The target is the peptidase S59 domain of nucleoporin NUP145 from Chaetomium thermophilum.

Target sequence: PGAYWMSPTADDIRAMNRMQRQRVVGFTVGRENVGSVQFKVPVDLSNINLDDLFGTIVILEPRSATVYPNAAKKPPMGKGLNVPALISLEHSWPRGGPTIKGRRLERHIERLKSIPDTTFESYDPETGVWAFSVEHF

Starting antibody Fv, with VH and VL each numbered sequentially: VH: QVQLVQSGAEVKKPGASVKVSCKASGYTFYLYWINWVRQATGQGLEWMGWITPGFNLTGYAQKFQGRVTMTRNTSISTAYMELSSLRSEDTAVYYCARRVIRKGLNHIDYWGQGTTVTVSS VL: QSVLTQPPSVSAAPGQKVTISCSGSSSSFERRPFSWYQQLPGTAPKLLIYDNNKRPSGIPDRFSGSKSGTSATLGITGLQTGDEADYYCGTLDDLYTWSWVFGGGTKLTVL

Co-folded model of the target and the binder:
């Protein structure tokens, strides 16, 4: 797994004025060779410590994305980062890797579509990129 | 390999609308934004707006606000730009282009081949 | 909207070096990553430089980029007749709305 990143960058967000930080469009947290979480609505980052976000509030590990691992600190739906999001996870191939085709590939896609509380968006067999949406965390 | 393939040339009369399509391939459509840029003959590049592929979130240049609508169909990895109330100064080549907003990067990297729209009476 | 200003034209002989400037009107451009695009006659633009000074795969190292303050510079050495094209700088205009801006373009003539 590689380094975490965010977009806009932390420095860019700190350069915003207060009103702008309360409504950041296109906020994304990613990790090289792992995946990303795109927050689908403008988010209020004014009350989030950006220095304490990677690996604590947003955790990206191989084939896994968690936002707010500590439920006691999770804001209500619609607040903070507890908002609708698009999650993309790289290298999400089934057993046997990227060359699996036919019925085994179909079963893998069916399995991905069946995961509770997610909406399947896409799966790219060549890269193993699996994209899905959640309404909240 | 990344490709953006646009629909063919259009000839329109003033007051009509045009809708240009842009089919993406060779990458995960949801990971990148799509920008639209136009260029009149002998003129520079003019940015029109962007769309995010995972949802219909858009941002338009002020000049086109109220006349442009950008949409997409994610099941076929296709973006669309519709420009209404056409006039002769809208005659231009219209490009879709992929925009990278990841890993601290922010730039346009791959371009469609362009779609010529001619507005004449 | 902020403005990126480029000279309308530059020229130099084959084998020589040329630079093309791109001057930003806003202090916010201090923090922006600049890109350069080559547009050969009758074709779509092509990315030459991103993130101020990085070349995508396939772009020869005789193309270079640099940035100082709110201004960016494209350098082209060993000029070839095939380098005759229009060159555009571009960058993020407003971070809040993710708007984009291009310079007005520079026509390079190789004499």
């Amino acid at each position: 797994p590689g380094a975490y990143w965010m977009s806009p960058t932390a420095d860019d967000i700190r350069a915003m004025n207060r009103m702008q930080r309360q409504r950041v469009v296109g906020f994304t947290v990613g990790r090289e060779n792992v995946g990303s979480v795109q927050f689908k609505v403008p988010v209020d980052l004014s009350n989030i410590n950006l220095d304490d976000l990677f690996g604590t509030i947003v955790i990206l590990e191989p084939r896994s994305a968690t936002v707010y691992p500590n439920a006691a600190k999770k804001p209500p739906m619609g607040k903070g980062l507890n908002v609708p999001a698009l999650i993309s996870l790289e290298h999400s191939w089934p057993r046997g890797g990227p060359t699996i085709k036919g019925r085994r590939l179909e079963r893998h896609i069916e399995r991905l579509k069946s995961i509770p509380d997610t909406t399947f968006e896409s799966y790219d067999p060549e890269t193993g990129v699996w994209a899905f949406s959640v309404e909240h965390f | 390999q990344v490709q953006l393939v646009q629909s063919g040339a259009e000839v329109k009369k003033p007051g009509a609308s045009v809708k240009v399509s842009c089919k993406a391939s060779g990458y995960t459509f949801y990971l990148y934004w799509i920008n639209w840029v136009r260029q009149a003959t002998g003129q520079g590049l003019e940015w029109m707006g962007w769309i995010t592929p995972g949802f219909n979130l858009t941002g338009y240049a002020q000049k086109f606000q109220g006349r442009v609508t950008m949409t997409r169909n994610t099941s076929i990895s296709t973006a669309y730009m519709e420009l209404s109330s056409l006039r002769s100064e809208d005659t231009a080549v219209y490009y879709c282009a992929r925009r990278v907003i990841r890993k601290g990067l922010n730039h346009i990297d791959y371009w469609g081949q362009g779609t010529t729209v001619t507005v004449s009476s | 909207q902020s403005v990126l200003t480029q000279p309308p034209s530059v020229s130099a002989a084959p084998g020589q070096k040329v630079t093309i400037s791109c001057s930003g009107s806003s202090s916010s451009f201090e923090r922006r990553p600049f890109s350069w695009y080559q547009q050969l006659p009758g074709t779509a633009p092509k990315l030459l430089i991103y993130d101020n000074n990085k070349r995508p795969s396939g772009i020869p190292d005789r193309f270079s980029g640099s940035k100082s303050g709110t201004s960016a510079t494209l350098g082209i050495t060993g000029l070839q007749t095939g380098d005759e094209a229009d060159y555009y700088c571009g960058t993020l205009d407003d971070l809040y709305t993710w708007s984009w801006v291009f310079g007005g373009g520079t026509k390079l003539t190789v004499l």

Every structure and outcome here is a computed prediction, and none rests on a measurement.

## Candidate 1: VL 98

In CDR-L3, VL W98 rests against target P8 and V25 and hydrogen-bonds to the V25 backbone. What does the mutation VL W98->I do?

Predicted binding is about the same, so the start remains the working design. Isoleucine cannot make that bond and only grazes V25. New links may compensate: VL R31 forms a salt bridge with target D11, and VL Y96 bonds to the target R23 backbone.

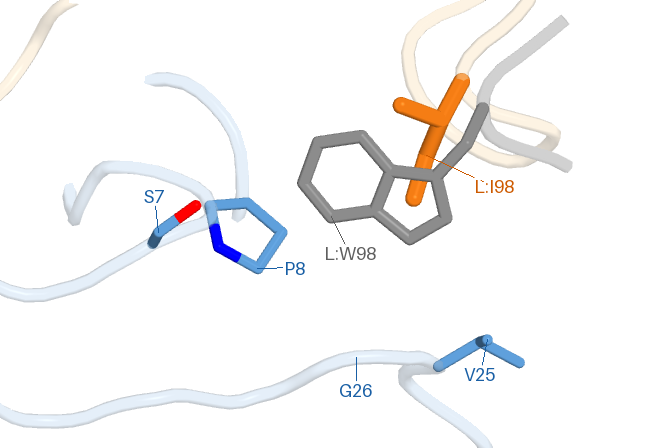
VL W98->I beside target P8 and V25, with the old side chain gray, the new one orange and target residues blue. Each close-up shows one of several predicted models, with close polar atoms joined by dashes; a bond that most other predictions lack is treated as absent in the text.

## Candidate 2: VH 55, 57 and 103

VH F55 lies against target K40, VH L57 skims target V25 and K40, and VH K103 leans on target W5. How do VH F55->D, L57->W and K103->Y fare together?

This candidate is expected to be a far weaker binder and is dropped. VH D55 hydrogen-bonds to target Q38 and meets L86, VH W57 covers target V25 and G26, and VH Y103 reaches target W5 and E32. A charge beside leucine, or the bulk of tryptophan, may cost more than these contacts return.

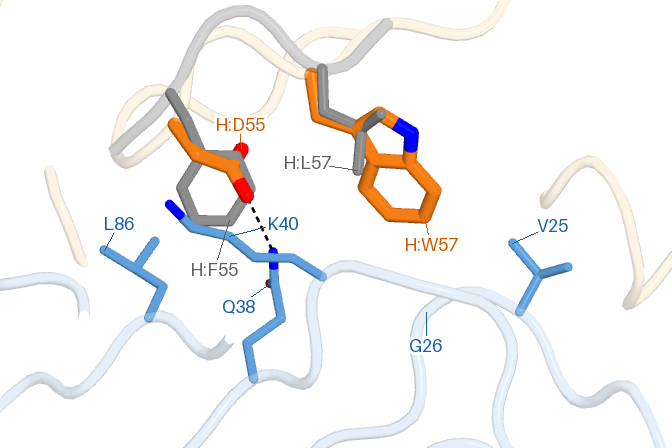
VH F55->D and L57->W near target V25, Q38, K40 and L86, with the old binder laid onto the new pose.

## Candidate 3: both CDR3 loops

VH I101 brushes target S7, VH K103 contacts target W5, and VL Y96 sits against target Q20. What follows from VH I101->Q, VH K103->P and VL Y96->N?

The set underperforms badly in silico and is not kept. VH Q101 and VL N96 hydrogen-bond to target S7 and Q20 respectively, and VH P103 meets target W5 and M6. However, VL L95 leaves target P8 and M16, and the polar gains may not repay lost nonpolar packing.

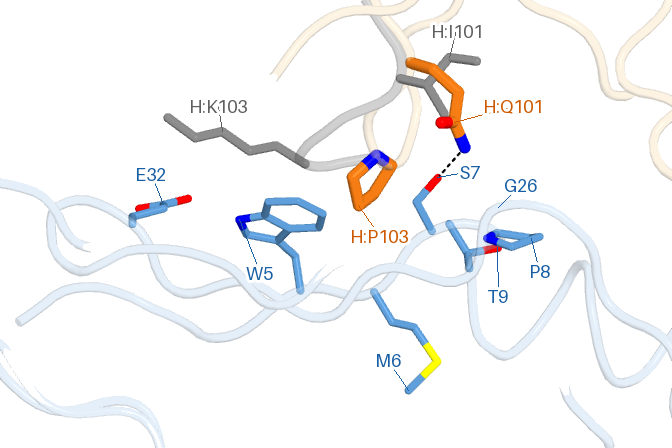
VH K103->P and I101->Q with target W5, M6 and S7.

## Candidate 4: VH 30, 57 and 102

VH Y30 spreads over target L86, E121, S122 and A131, hydrogen-bonding to E121 and, through its backbone, to target Q38. VH L57 grazes target V25 and K40, while VH R102 rests on target W5. What happens with VH Y30->G, L57->I and R102->I?

The combination is computed to be roughly neutral, and the working design stands. VH G30 and I57 make little contact, and VH I102 stays on W5. Neighboring VH L31 takes over the Q38 bond and settles on target L86 and S88, which may offset the missing ring.

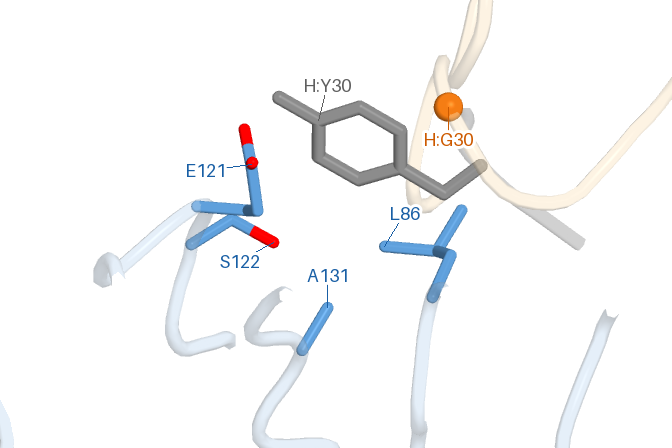
VH Y30->G with target L86, E121, S122 and A131.

## Candidate 5: VH 28, 54 and 103

VH T28 touches target V129, VH G54 lies just within reach of target K40 and L86, and VH K103 meets target W5. How does the complex respond to VH T28->E, G54->Q and K103->R?

The candidate is predicted to bind far worse and is set aside. It cannot be placed reliably on the target, so there are no contacts to explain the result.

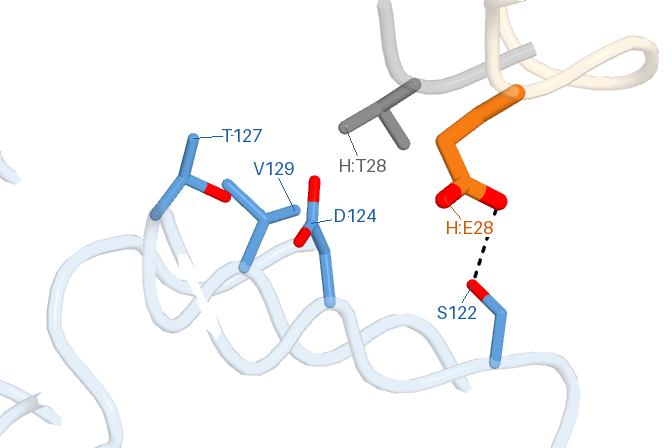
VH T28->E with target D124, T127 and V129.

## Candidate 6: VH 103

What if VH K103->G alone removes the lysine side chain that lies on target W5?

Little changes in silico, and the mutation is not adopted. Glycine hardly reaches W5, VH Y30 leaves target A131, and VL R31 picks up target A15. The lysine's contact appears dispensable.

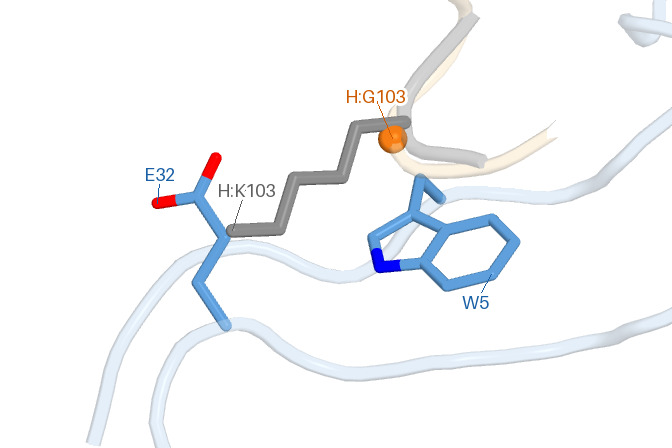
VH K103->G with target W5 and E32.

## Candidate 7: CDR-H2 and VL 95

VH G54 skims target K40 and L86, VH L57 skims target V25 and K40, and VL L95 nestles against target P8, D12 and M16. Where do VH G54->Y, VH L57->W and VL L95->I lead?

They are computed to be strongly unfavorable and are discarded. VL I95 keeps the same partners, VH Y54 contacts target Q38 and K40, and VH W57 spans target V25, K40, V41 and P42. VH Y30 loses its packing on target S122 and A131, suggesting that the added rings shift the neighboring loop.

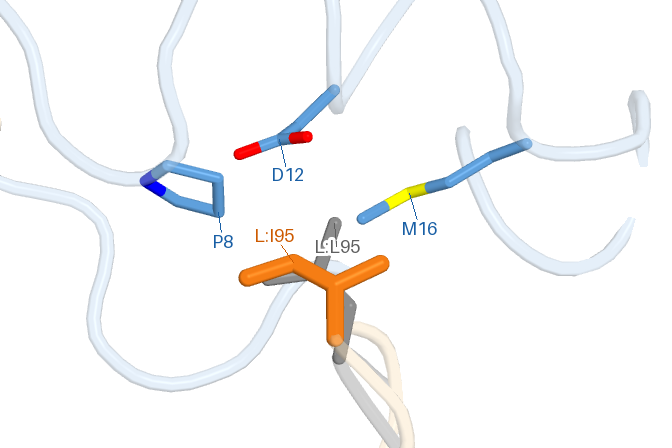
VL L95->I with target P8, D12 and M16.

## Candidate 8: VH 55

The aromatic VH F55 presses on target K40. How does the smaller side chain of VH F55->V compare?

This variant is expected to be a stronger binder and becomes the working design. Valine keeps K40 and adds target Q38, while VL W98 gains target S7. A compact, uncharged, branched residue probably fits this surface better than a phenyl ring.

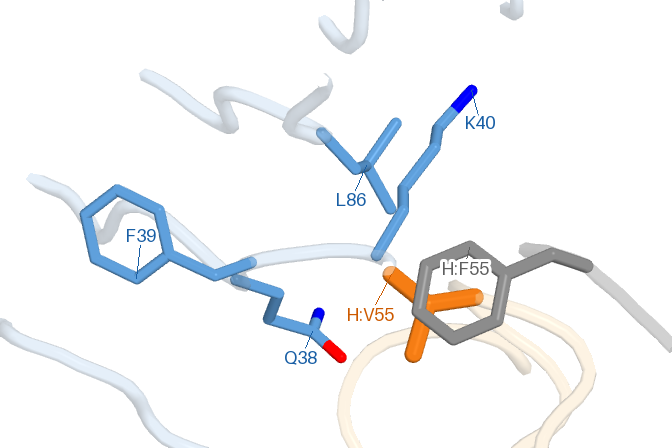
VH F55->V with target Q38, F39, K40 and L86.

## Candidate 9: VH 102 to 104

In CDR-H3, VH R102 and K103 both contact target W5, and VH G104 brushes target T9. What comes of VH R102->K, K103->G and G104->D?

The candidate slightly outperforms the working design in silico, and all three mutations carry forward. VH K102 holds W5, VH D104 remains marginal, and the VH G103 backbone hydrogen-bonds to target S7. VL Y96 also bonds to the target R23 backbone. These bonds may help, but glycine alone was neutral earlier, so the gain cannot be assigned to it.

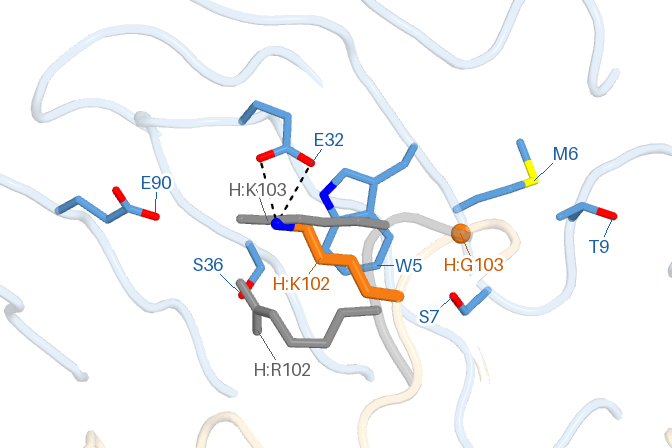
VH K103->G and R102->K with target W5, S7 and T9.

## Candidate 10: across the VH loops

VH Y30 now lies on target L86 and A131 and bonds to target Q38 and S122. VH L57 grazes the patch around target V25 and K40, and VH K102 touches target W5. What is the effect of VH Y30->I, L57->E and K102->R?

Predicted binding holds about level, so none is retained. VH I30 contacts target E121 and A131, VH E57 stays peripheral, and VH R102 keeps W5. A new salt bridge from VL R32 to target D12 may help balance the lost hydrogen bonds.

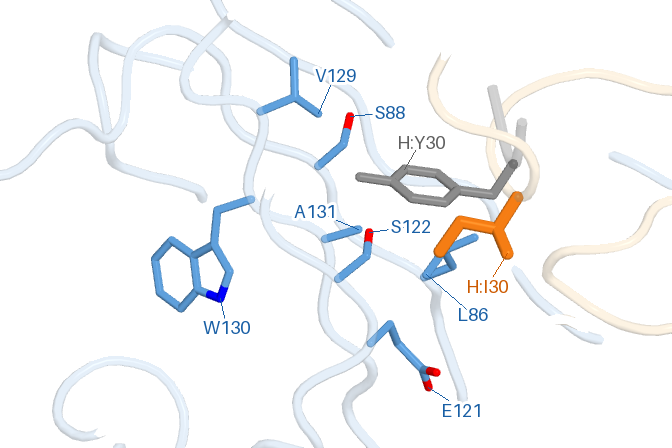
VH Y30->I with target L86, E121, S122 and A131.

## Candidate 11: VH 103 again

VH G103 bonds to target S7 through its backbone. What happens when VH G103->M gives it a side chain?

The mutant is predicted to bind worse, and glycine stays. Methionine reaches target W5 and E32, but the S7 bond disappears. VL W98 also loses S7, and VL Y96 loses its bond to target R23. The penalty may come from these losses together, more than from size itself.

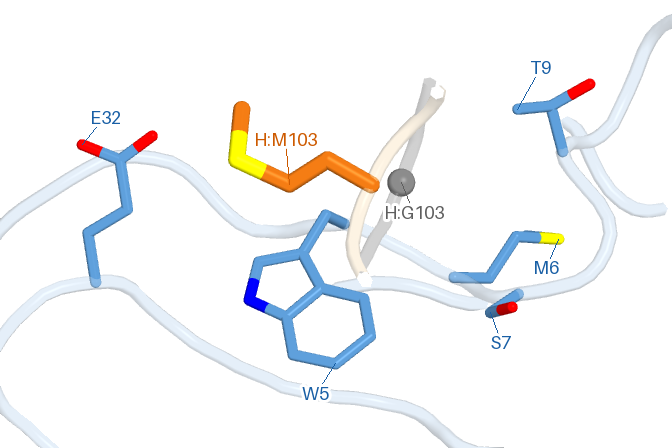
VH G103->M with target W5, S7 and E32.

## Candidate 12: VH 30, VH 55 and VL 95

VH Y30 engages target Q38, L86, S122 and A131, VH V55 meets target Q38 and K40, and VL L95 touches target D12 and M16. How do VH Y30->I, VH V55->T and VL L95->P perform?

Together they are computed to be favorable, and all enter the working design. VH I30 rests on target E121, VH T55 on target K40 and L86, and VL P95 on target D12. The benefit may be partly indirect, since VH L31 settles onto target L86 and S88 and VL R32 forms a salt bridge with D12. No single mutation can be credited.

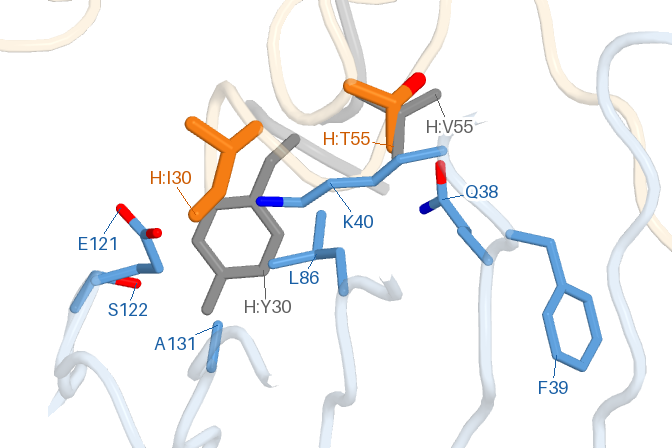
VH Y30->I and V55->T with target K40, L86 and E121.

## Candidate 13: VL 31, 96 and 98

VL R31 pairs with the charge of target D12, and VL Y96 lies on target M16 and Q20. VL W98 covers target S7 and P8 and bonds to the target V25 backbone. What do VL R31->Y, Y96->T and W98->K bring?

A weaker binder is expected, so the working design is unchanged. VL T96 keeps its partners, and VL K98 touches P8 while bonding to target S7 and the G26 backbone. VL Y31 finds no lasting contact, however, and VH G103 loses its S7 bond. Those losses, along with the smaller packing surfaces in CDR-L3, may account for the decline.

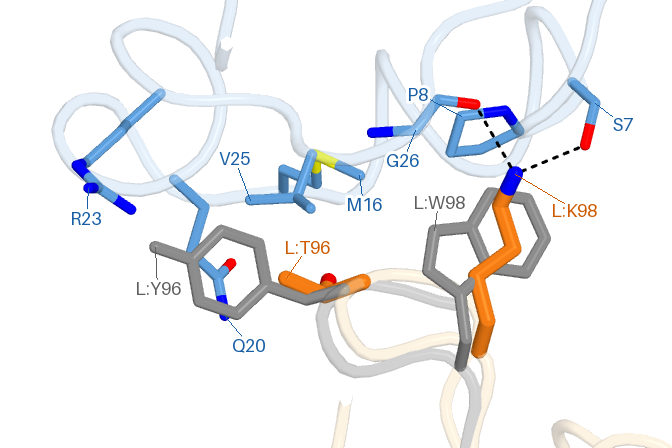
VL W98->K and Y96->T with target S7, P8, M16, Q20 and G26.

## Candidate 14: VH 101

VH I101 only brushes target W5 and S7. Does shortening it with VH I101->V matter?

The mutation is about neutral in silico and is left out. Valine still grazes S7, and contacts elsewhere are both gained and lost. The missing methyl group probably contributes little.

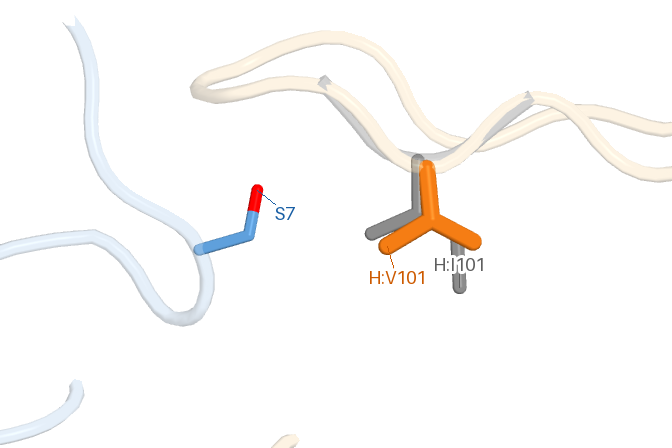
VH I101->V with target S7.

## Candidate 15: VH 102

VH K102 lies against target W5. What does removing its charge through VH K102->V do?

The variant is predicted to bind about equally well, and lysine remains. Valine contacts W5 just as arginine, isoleucine and lysine do, which suggests that the target's ring needs only some hydrocarbon surface here.

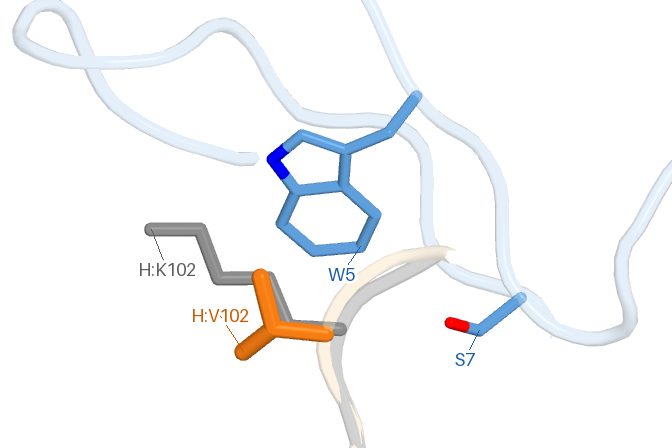
VH K102->V with target W5 and S7.

## Candidate 16: VH 56

VH N56 has no persistent partner on the target. Does adding a negative charge with VH N56->D make a difference?

Computed binding scarcely moves, and asparagine is kept. Aspartate likewise makes no stable contact, so this position probably lies outside the interface.

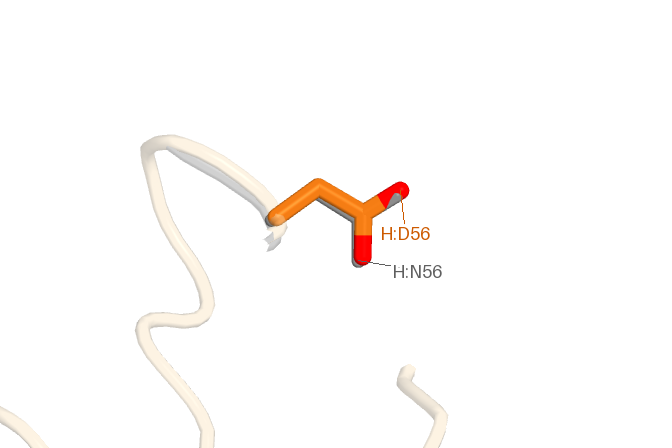
VH N56->D, with no target residue close enough to draw.

## Candidate 17: both CDR1 loops and VH 103

VH I30 touches target E121, VH G103 bonds to target S7, and VL R31 forms a salt bridge with target D12. How do VH I30->T, VH G103->W and VL R31->K add up?

The result is roughly a tie in silico, and the working design stays. VH T30 keeps E121 and makes a backbone bond to target Q38, while VH W103 spreads over target A3, W5 and E32. These gains may offset the loss of the S7 bond and of the salt bridge, which VL K31 does not maintain.

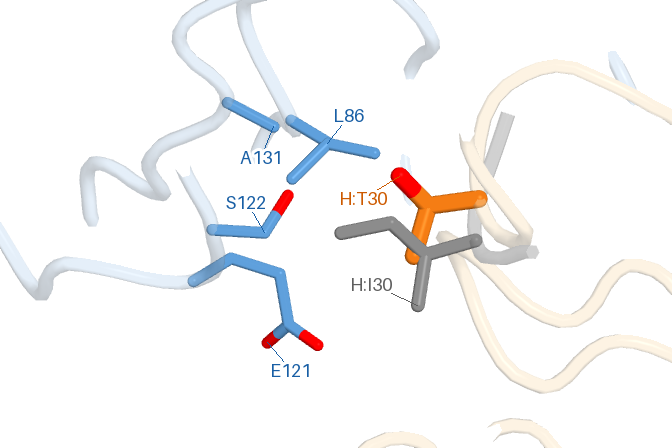
VH I30->T with target L86, E121, S122 and A131.

## Candidate 18: VH 101, VH 103 and VL 96

VH I101 skims target W5 and S7, VH G103 bonds to S7, and VL Y96 contacts target M16 and Q20. What results from VH I101->T, VH G103->Y and VL Y96->N?

A comparable binder is expected, and the mutations are not taken up. VH T101 and VL N96 keep the same partners, while VH Y103 trades the S7 bond for contact with target W5 and E32. An aromatic ring may repay that trade better than methionine, though the accompanying mutations leave this uncertain.

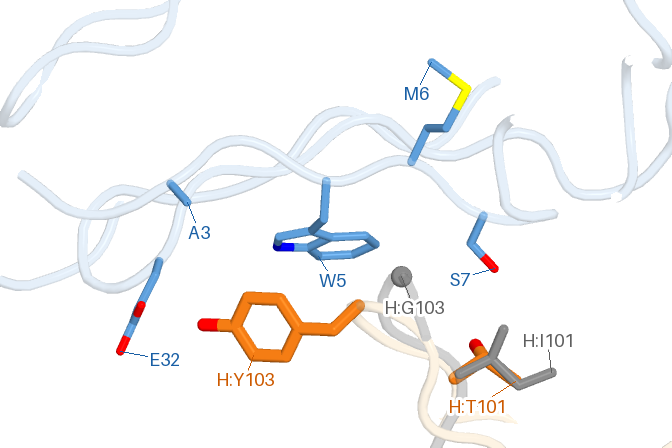
VH G103->Y and I101->T with target W5, S7 and E32.

## What the predictions favor

Candidate 12 is the best design overall and is predicted to bind far better than the start, with a confidently modelled interface. Relative to the start, it carries VH Y30->I, F55->T, R102->K, K103->G and G104->D, plus VL L95->P.

Final sequence: VH: QVQLVQSGAEVKKPGASVKVSCKASGYTFILYWINWVRQATGQGLEWMGWITPGTNLTGYAQKFQGRVTMTRNTSISTAYMELSSLRSEDTAVYYCARRVIKGDLNHIDYWGQGTTVTVSS VL: QSVLTQPPSVSAAPGQKVTISCSGSSSSFERRPFSWYQQLPGTAPKLLIYDNNKRPSGIPDRFSGSKSGTSATLGITGLQTGDEADYYCGTLDDPYTWSWVFGGGTKLTVL

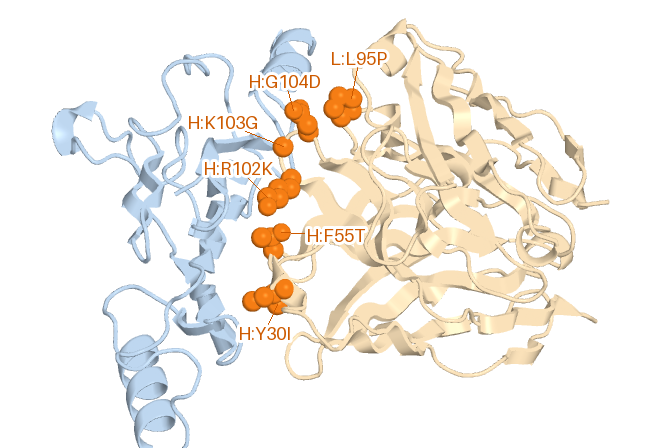
The final complex, with the target pale blue, the binder pale orange and side chains that differ from the start as orange spheres.

In VH, the predictions most clearly favor a compact, uncharged, branched residue at 55, against target K40. Aliphatic VH I30 and L31 cover target E121, L86 and S88, although VH 30 accepts varied replacements in combination. VH 102 needs no charge to rest on target W5. Glycine at VH 103 allows a backbone bond to target S7, and aromatic residues there break even in some combinations.

In VL, the favored arrangement sets positive R31 and R32, along with P95, beside target D12. Aromatic VL Y96 lies on target M16 and Q20, and VL W98 covers target S7 and P8 while bonding to the V25 backbone. Neither ring appears indispensable by itself.

The predictions argue against methionine at VH 103 and against replacing VL R31, Y96 and W98 together. They also discourage added bulk at VH 54 or 57: every candidate with a larger residue at 54 or tryptophan at 57 is predicted to bind far worse, though always alongside other mutations.